# Editing a minibinder against a sugar-phosphate isomerase

A glutamate sits on a helix of the target, at the edge of a leucine-rich patch, offering its charged tip to hydrogen-bond donors. The target is an RpiB/LacA/LacB family sugar-phosphate isomerase from Pasteurellaceae, and a 75-residue minibinder lays three strands across this helical surface. Every structure here comes from a model, and every effect on binding is computed from those structures rather than measured.

Target sequence: MKRIAIGSDHIGLEHKAFLIDKLTKQGHLVTDMGTYSAERTHYPIYAESVAQAIKQNKVDMGILICGTGVGISIAANKISGIRCALCSEEITALMCREHNDANIIAFGANIISPQKALALATLWLNTPYDGGRHQQRLDMIEDLATK

Starting binder: PAIVLGAVLNDKGNLYVVLETEEPPIQVKLKADKDGKVHPSKKKVQEIVKEQGIDPDEVGDETFRDIVKAFKKLQ

This is the structural model for those sequences.
């Protein structure tokens, strides 16, 4: 069971609603950080909301969705302590957990189906971080933010 | 019957399969042997599914055939 914050722009609404339903049925506590309507909006808003929920220890992990996933992942990664992985294939969803301890996964609603997003999120949520030799690189990544 | 949503091999050769069951989707991990090779079997998948509280009969011959098909695409 994970505490999950999920956010999207207007393009990601359908994927977000589908993931909320399915992940809640898997027993996760899912908090919807918006958007809530099809009205055009700006993805950095939701990247920040989800990232801050993680930093404030209100949730364990986050999911972000926009048209391609690219912009929302870039925005999230500007926030210290966040490791957002944009995933479109199972290998990246698996490895971003095992090797990179990604605390946010991002999807492109125009790139993958809701079912694919569910498969990737399931892999990512249920795969533990390996720790060990990978931690030094995570520490180096975080040090970049102090420059 | 369970539906294969995705499959992947990690860098150690372990096979991960995501199955949509009548309940929530589950992840099945088939561990590689000492040579880095995985040998899927229906019985092993059924055992793992049962350990997670899912009816092993959701993994029938058709589901297992789909698991093998997905595995072959990874090689």
């Amino acid at each position: 069971m994970k505490r999950i914050a999920i956010g999207s722009d207007h393009i990601g609404l359908e994927h977000k609603a589908f993931l909320i339903d399915k992940l809640t049925k898997q027993g996760h506590l899912v908090t919807d950080m918006g958007t809530y309507s099809a009205e055009r909006t700006h993805y950095p808003i939701y990247a920040e909301s989800v990232a801050q929920a993680i930093k404030q220890n209100k949730v364990d992990m986050g999911i972000l969705i926009c048209g391609t996933g690219v912009g929302i992942s870039i925005a999230a990664n500007k926030i210290s302590g966040i490791r957002c992985a944009l995933c479109s294939e199972e290998i990246t969803a698996l490895m971003c957990r095992e090797h990179n301890d990604a605390n946010i996964i991002a999807f492109g609603a125009n790139i993958i189906s809701p079912q694919k997003a569910l498969a990737l999120a399931t892999l990512w949520l249920n795969t533990p971080y390996d720790g060990g030799r990978h931690q030094q690189r995570l520490d180096m990544i975080e040090d970049l933010a102090t420059k | 019957p369970a539906i294969v949503l995705g499959a992947v091999l990690n860098d150690k050769g372990n096979l991960y399969v995501v199955l949509e069951t009548e309940e929530p989707p589950i992840q099945v991990k088939l561990k590689a042997d000492k040579d880095g090779k995985v040998h899927p079997s229906k019985k092993k998948v059924q055992e793992i599914v049962k350990e997670q509280g899912i009816d092993p009969d959701e993994v029938g011959d058709e589901t297992f055939r789909d698991i093998v098909k997905a595995f072959k695409k990874l090689q």

That glutamate is Glu98, and it hydrogen-bonds with the binder's Asn10 and Tyr16. Nearby, binder Val8 and Val18 cover hydrophobic ground that includes target Leu94 and Leu123. Each mutant is made from the running best, initially this starting design, and compared with it.

## Valine 8 to phenylalanine, proline 24 to glycine, glutamine 27 to phenylalanine

Is binding preserved, improved or reduced after these three edits? The prediction is reduced binding. Originally, binder Val8 nestles among target Glu90, Ile91, Leu94 and Leu123, Pro24 rests on target Lys25 and Gln26, and Gln27 meets target Leu123. The mutant cannot be placed reliably on the target. The new rings may crowd the interface, but no single edit can be blamed.

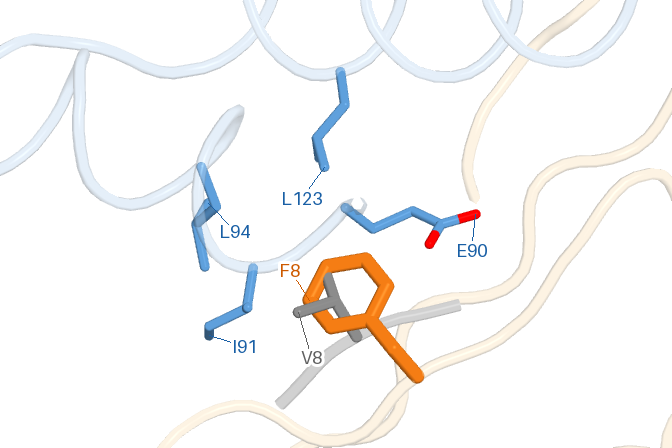
Valine 8 to phenylalanine, with the old side chain in gray, the new one in orange, and target Glu90, Ile91, Leu94 and Leu123 in blue. The close-ups each come from a single predicted structure, whose polar contacts are dashed; the discussion ignores those that don't recur across predictions.

## Glutamate 20 to aspartate

Imagine changing only glutamate 20 to aspartate: how would affinity compare? Predicted affinity is roughly unchanged, and the edit is not kept. On the binder's second strand, the shorter acid loses the salt bridge to target Lys22, and binder Pro25 slips off target Gln26. Meanwhile, binder Glu23 gains a salt bridge to target Lys25, which may compensate.

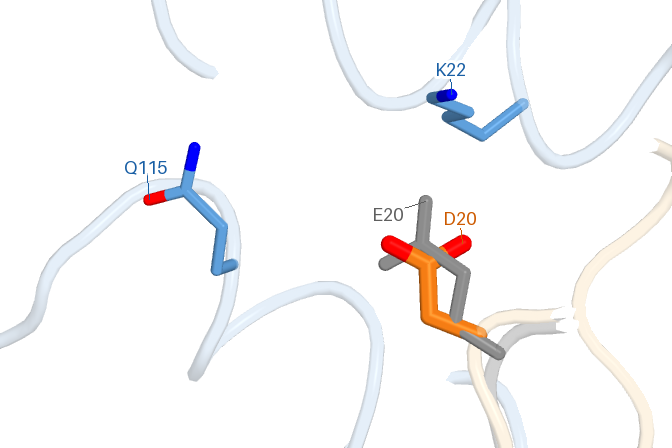
Glutamate 20 to aspartate, with target Lys22 and Gln115.

## Glycine 6 to glutamate

How does glycine 6 to glutamate alter recognition of the target? Modelled recognition worsens. Gly6, on the binder's first strand, just grazes target Glu90, and the mutant finds no convincing fit. Glycine has no side chain, so glutamate probably adds bulk where space is scarce, along with a negative charge beside another acid.

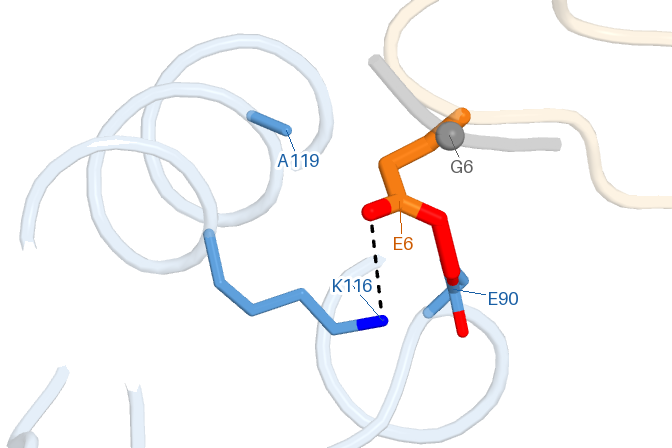
Glycine 6 to glutamate, with target Glu90, Lys116 and Ala119.

## Asparagine 10 to tyrosine, tyrosine 16 to arginine, glutamine 27 to arginine

Are these edits likely to hurt the interaction? Yes, they are predicted to hurt it. Together they replace the binder's hydrogen-bond partners for target Glu98, the ring lying on target Leu94, and the glutamine against target Leu123. Arginine might seem a natural match for a glutamate, yet no dependable arrangement emerges, and the individual effects cannot be separated.

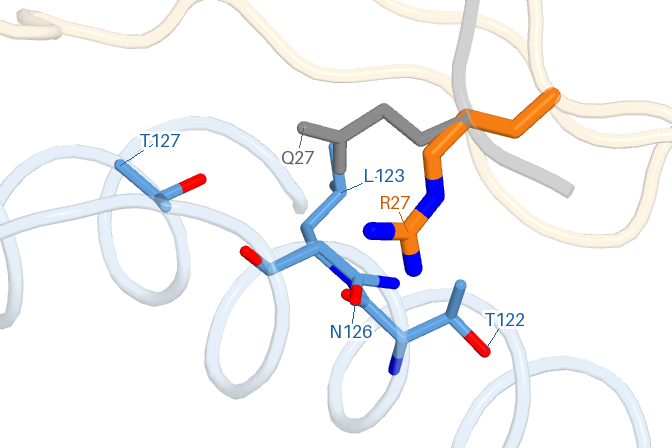
Glutamine 27 to arginine, overlaid on the earlier design's pose, with target Thr122, Leu123, Asn126 and Thr127.

## Alanine 7 to tyrosine

Could alanine 7 to tyrosine weaken the interaction? Yes, a weaker interaction is expected. Binder Ala7, on the first strand, only brushes target Glu90, and with tyrosine the binder's placement becomes uncertain. So faint a contact explains little, though a large ring could disturb how the strand sits.

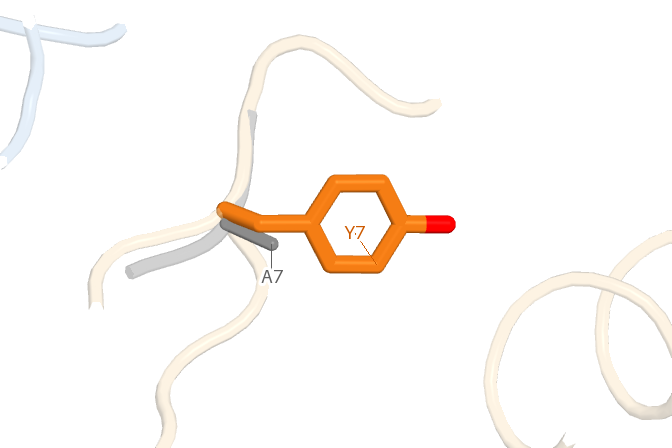
Alanine 7 to tyrosine, overlaid on the earlier design's pose, with no target residue close enough to draw.

## Leucine 5 to valine, leucine 9 to tyrosine, asparagine 10 to histidine

Does this trio raise, lower or preserve binding? It lowers predicted binding. Beforehand, binder Leu5 skims target Glu90, Leu118 and Ala119, Leu9 skims target Ile91, and Asn10 hydrogen-bonds to target Glu98. The mutant's contacts are too uncertain to read. Disrupting that hydrogen bond is one possible cause, but either leucine edit could also matter.

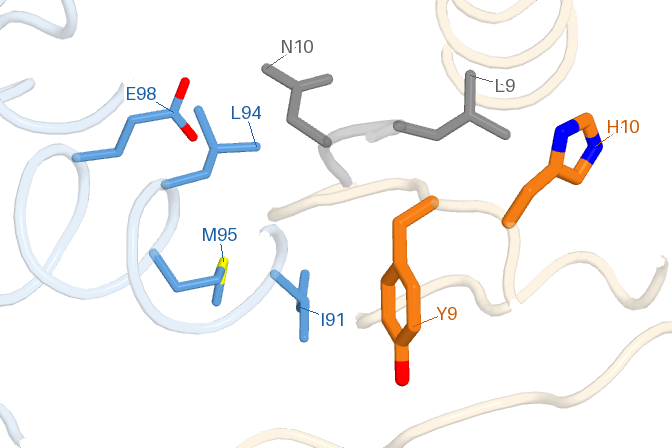
Leucine 9 to tyrosine and asparagine 10 to histidine, with target Ile91, Leu94, Met95 and Glu98.

## Valine 8 to histidine

Is binding preserved, improved or reduced by valine 8 to histidine? Computed binding is reduced. The valine fits against target Glu90 and the greasy side chains of Ile91, Leu94 and Leu123, whereas the histidine mutant has no clear docking position. A larger, more polar side chain probably suits this mostly hydrophobic spot poorly.

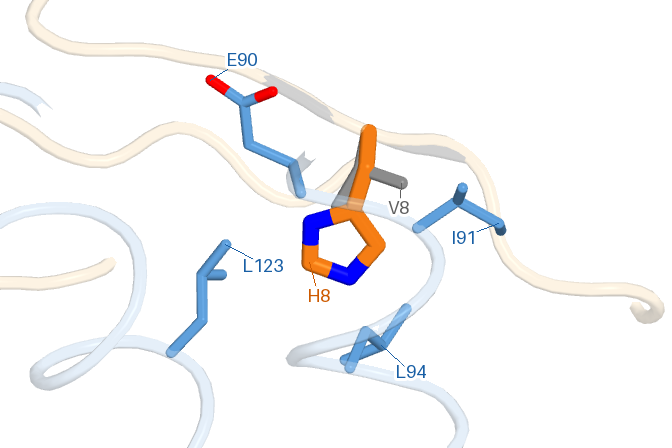
Valine 8 to histidine, overlaid on the earlier design's pose, with target Glu90, Ile91, Leu94 and Leu123.

## Proline 24 to arginine

Picture a binder differing only by proline 24 to arginine: how would its affinity compare? Predicted affinity is higher, and this mutant becomes the running best. Like the proline, the arginine in this loop lies against target Lys25 and Gln26, while binder Leu5 now settles onto target Leu118.

No new salt bridge appears, so charge pairing is not an obvious explanation. Arginine may instead free the loop from proline's rigid ring while still supplying a side chain for packing.

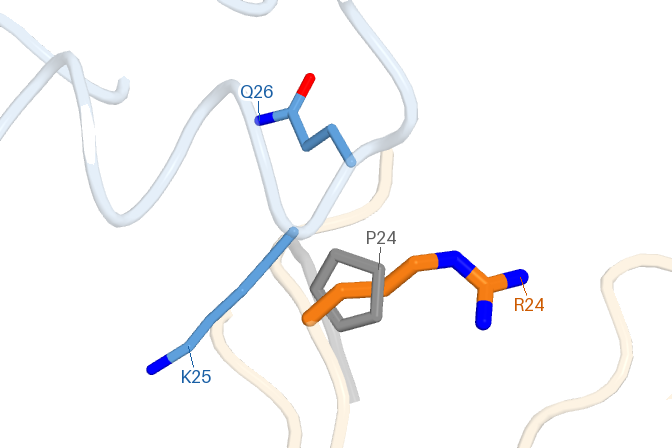
Proline 24 to arginine, with target Lys25 and Gln26.

## Valine 8 to glutamate, leucine 9 to phenylalanine, glutamate 20 to aspartate

How do these edits alter recognition? It becomes far worse in the model. In the running best, Val8 occupies the hydrophobic patch, Leu9 lightly touches target Ile91 and Leu94, and Glu20 pairs with target Lys22. The mutant yields no trustworthy complex. Burying an acid among leucines and beside target Glu90 is a plausible cost, although that edit is not tested alone.

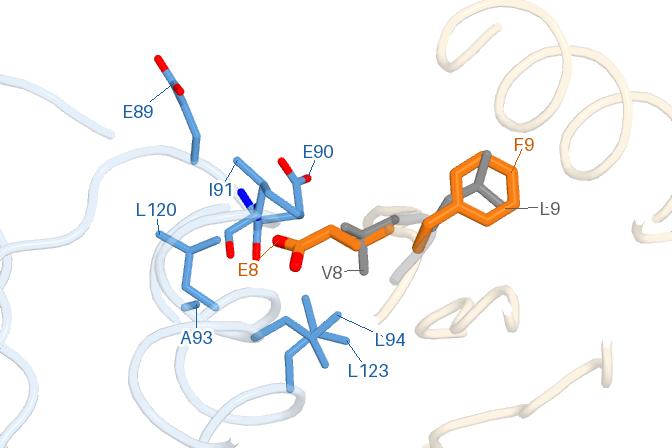
Valine 8 to glutamate and leucine 9 to phenylalanine, overlaid on the earlier design's pose, with target residues including Glu90, Ile91, Leu94 and Leu123.

## Alanine 7 to arginine

Is alanine 7 to arginine likely to hurt the interaction? Yes, and the predicted damage is large. The alanine hardly reaches target Glu90. Arginine could in principle pair with that acid, but the mutant has no well-defined position on the target. Taken with the tyrosine result, this suggests that binder position 7 tolerates bulk poorly.

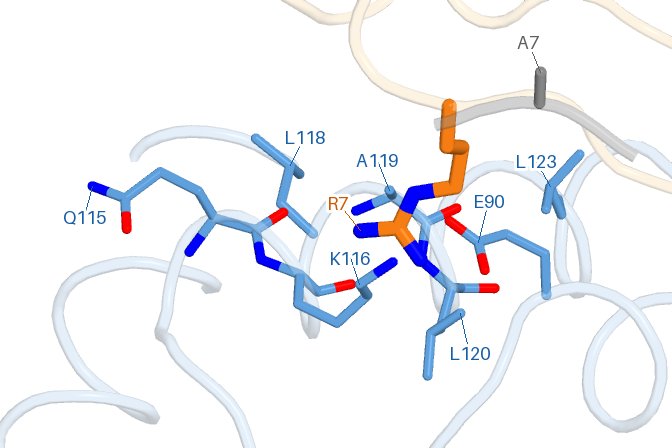
Alanine 7 to arginine, overlaid on the earlier design's pose, with target residues including Glu90, Gln115, Leu118 and Ala119.

## Glycine 6 to arginine, proline 25 to glutamate, glutamine 27 to histidine

Could this combination weaken the interaction? Yes, it is expected to weaken it greatly. Binder Gly6 sits just within reach of target Glu90 and Ala119. On the third strand, Pro25 meets target Gln26 and Leu118, and Gln27 meets target Leu123 and Asn126. No reliable fit survives the edits. Crowding at position 6 would agree with the earlier glutamate there, but all three may contribute.

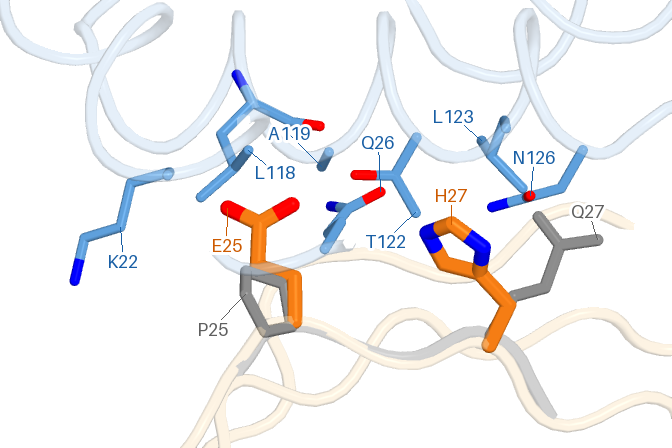
Proline 25 to glutamate and glutamine 27 to histidine, overlaid on the earlier design's pose, with target residues including Gln26, Leu118, Leu123 and Asn126.

## Glutamate 23 to tyrosine

Does glutamate 23 to tyrosine raise, lower or preserve binding? It lowers computed binding. At this loop position, the old and new side chains both make only glancing contact with target Lys25, so the contacts do not explain the decline.

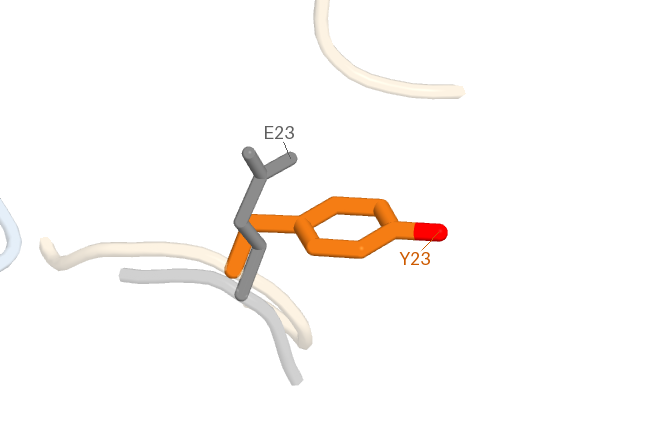
Glutamate 23 to tyrosine, with no target residue near enough to show.

## Glutamate 23 to alanine

Is binding preserved, improved or reduced by glutamate 23 to alanine? It is predicted to be roughly preserved, and the running best stays. Alanine grazes target Lys25 just as glutamate does. The charge therefore seems dispensable, which suggests that tyrosine's penalty comes from something it adds.

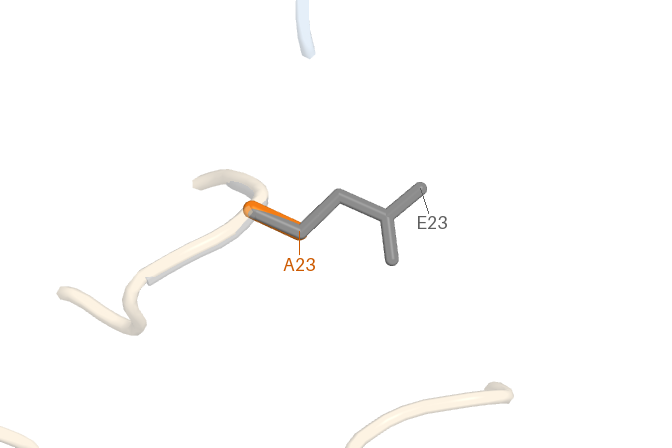
Glutamate 23 to alanine, with no target residue close enough to draw.

## Valine 8 to alanine, glutamate 20 to aspartate, glutamate 23 to alanine

Suppose all three side chains shrink together: how would affinity compare? Modelled affinity is higher, and all three edits carry forward. Binder Ala8 keeps target Glu90 but gives up valine's packing with Ile91, Leu94 and Leu123. Asp20 holds the salt bridge to target Lys22 this time, and Ala23 still brushes target Lys25.

Elsewhere, binder Asn10 now presses against target Leu94 and Glu98, and Pro25 gains a backbone hydrogen bond with target Gln26. A smaller residue at position 8 may let the sheet settle closer. The other two edits are each about neutral alone, which fits that reading, but the alanine at position 8 is never isolated and the credit belongs to the set.

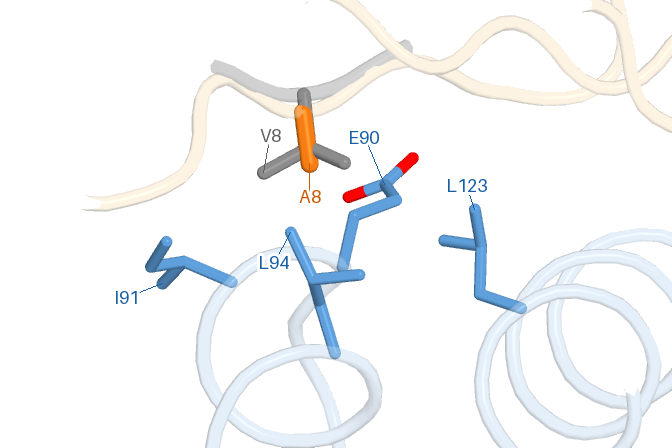
Valine 8 to alanine, with target Glu90, Ile91, Leu94 and Leu123.

## Proline 25 to threonine

How does proline 25 to threonine alter recognition? Predicted recognition improves, giving a new running best. The proline contacts target Lys22, Gln26 and Leu118, while threonine retains only Leu118 and loses the backbone hydrogen bond to Gln26. These losses do not explain the gain. One possibility is that threonine, a branched residue comfortable in sheets, suits the binder's third strand better.

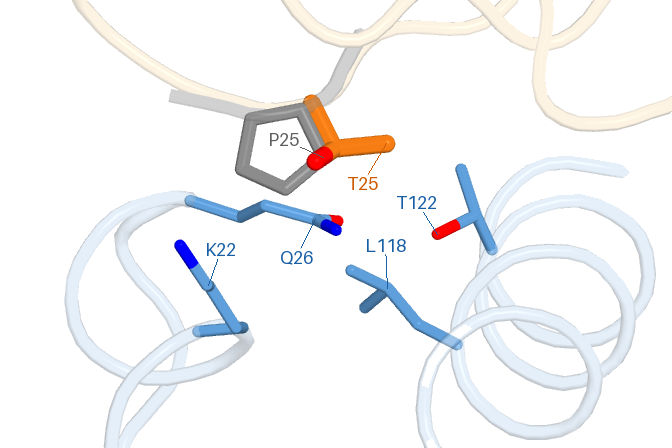
Proline 25 to threonine, with target Lys22, Gln26, Leu118 and Thr122.

## Arginine 24 to glycine

Is arginine 24 to glycine likely to hurt the interaction? Yes, the prediction is weaker binding, so arginine stays. Binder Arg24 leans on target Gln26, whereas glycine makes no lasting contact. Loop freedom alone thus seems insufficient, and a side chain that reaches the target probably matters too.

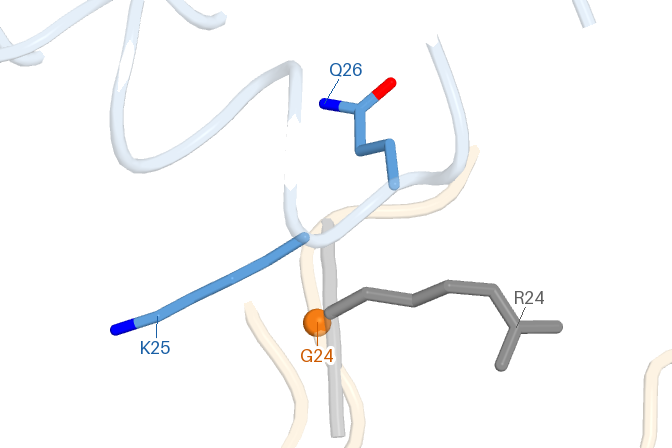
Arginine 24 to glycine, with target Lys25 and Gln26.

## Proline 1 to methionine

Could proline 1 to methionine weaken the interaction? That is unlikely, as computed binding stays similar. Neither residue engages the target steadily from the tip of the binder's chain, and the edit is not adopted.

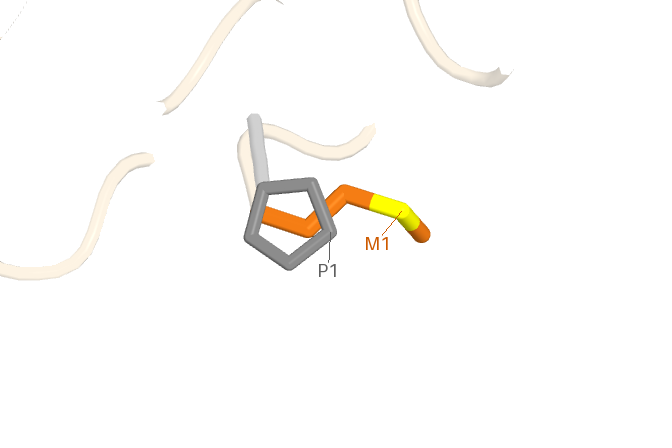
Proline 1 to methionine, with no target residue near enough to show.

## Glycine 6 to serine, aspartate 11 to lysine, arginine 65 to glutamate

Do these edits raise, lower or preserve binding? They lower predicted binding sharply. Where glycine only skims the surface, binder Ser6 packs against target Glu90 and hydrogen-bonds to it. Position 65, in the binder's second helix, has no steady target contact before or after.

In the binder's loop, Asp11 rests on target Met95 and hydrogen-bonds to His99, despite the like charge of nearby Glu98. Lys11 merely packs against His99 and brings positive charge close to target Arg133. Binder Lys12 also loses its salt bridge to target Asp130, and binder Tyr16 its hydrogen bond to Glu98. Disruption of this polar network plausibly outweighs the serine's new bond, though no edit is isolated.

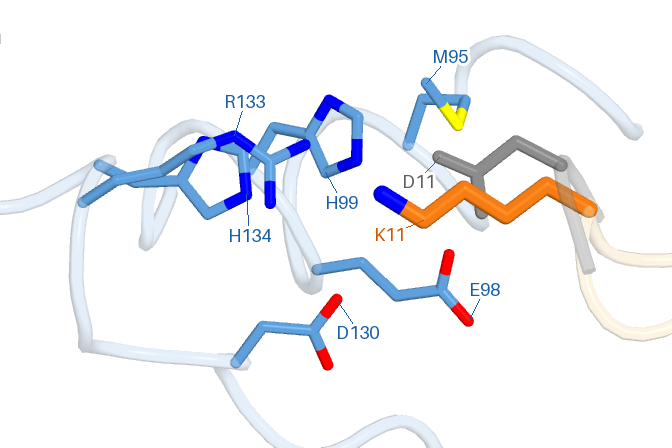
Aspartate 11 to lysine, with target Met95, Glu98, His99, Asp130, Arg133 and His134.

## Aspartate 57 to asparagine

Is binding preserved, improved or reduced by aspartate 57 to asparagine? It is about preserved in the model, and the running best stands. Neither side chain in this binder loop holds a contact with the target, so removing the charge appears to matter little.

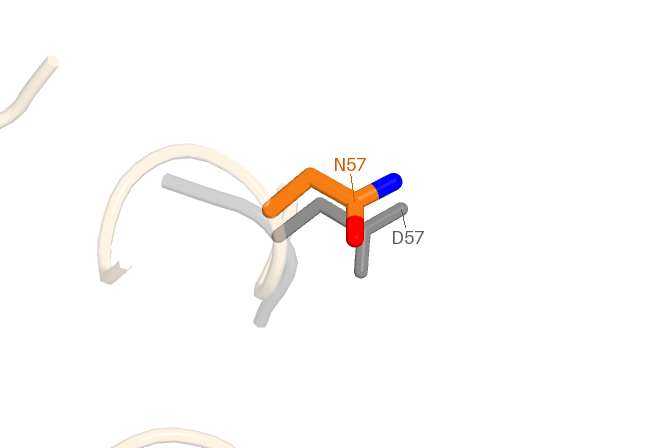
Aspartate 57 to asparagine, with no target residue close enough to draw.

## The resulting design

The overall best carries valine 8 to alanine, glutamate 20 to aspartate, glutamate 23 to alanine, proline 24 to arginine and proline 25 to threonine. Its predicted binding is far better than the starting design's, and its interface is modelled with confidence.

Final binder: PAIVLGAALNDKGNLYVVLDTEARTIQVKLKADKDGKVHPSKKKVQEIVKEQGIDPDEVGDETFRDIVKAFKKLQ

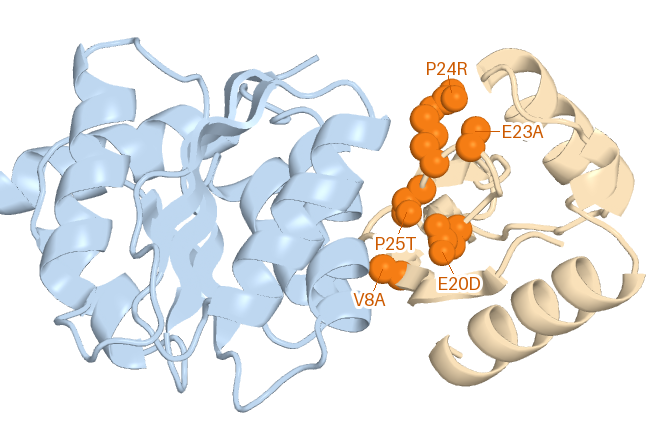
The whole final complex, with the target in pale blue, the binder in pale orange, and side chains that differ from the start as orange spheres.

## What this target wants from a binder

The predictions favor a first strand that lies low against the target's helices. Binder Gly6, Ala7 and Ala8 keep the surface near target Glu90 small, and every mutant that enlarges one of these positions fares worse. Hydrophobic packing comes from around them: binder Leu5 and Thr25 on target Leu118, Val18 on target Ala119, Thr122 and Leu123, and Tyr16 on target Leu94. Binder Gln27 extends this face to target Leu123 and Asn126.

They also favor an intact polar network. Binder Asn10 and Tyr16 donate hydrogen bonds to target Glu98, acidic Asp11 bonds to target His99, and basic Lys12 pairs with target Asp130. At binder positions 24 and 25, a long arginine reaching target Gln26 and a strand-friendly threonine are preferred to the original prolines. The salt bridge from position 20 looks optional, and the edits at positions 1 and 57 make little difference.

For predicted binding, the things to avoid are bulk or charge at binder positions 6 to 8, tyrosine at 23, glycine at 24, and combinations that disturb the partners of target Glu98 and His99.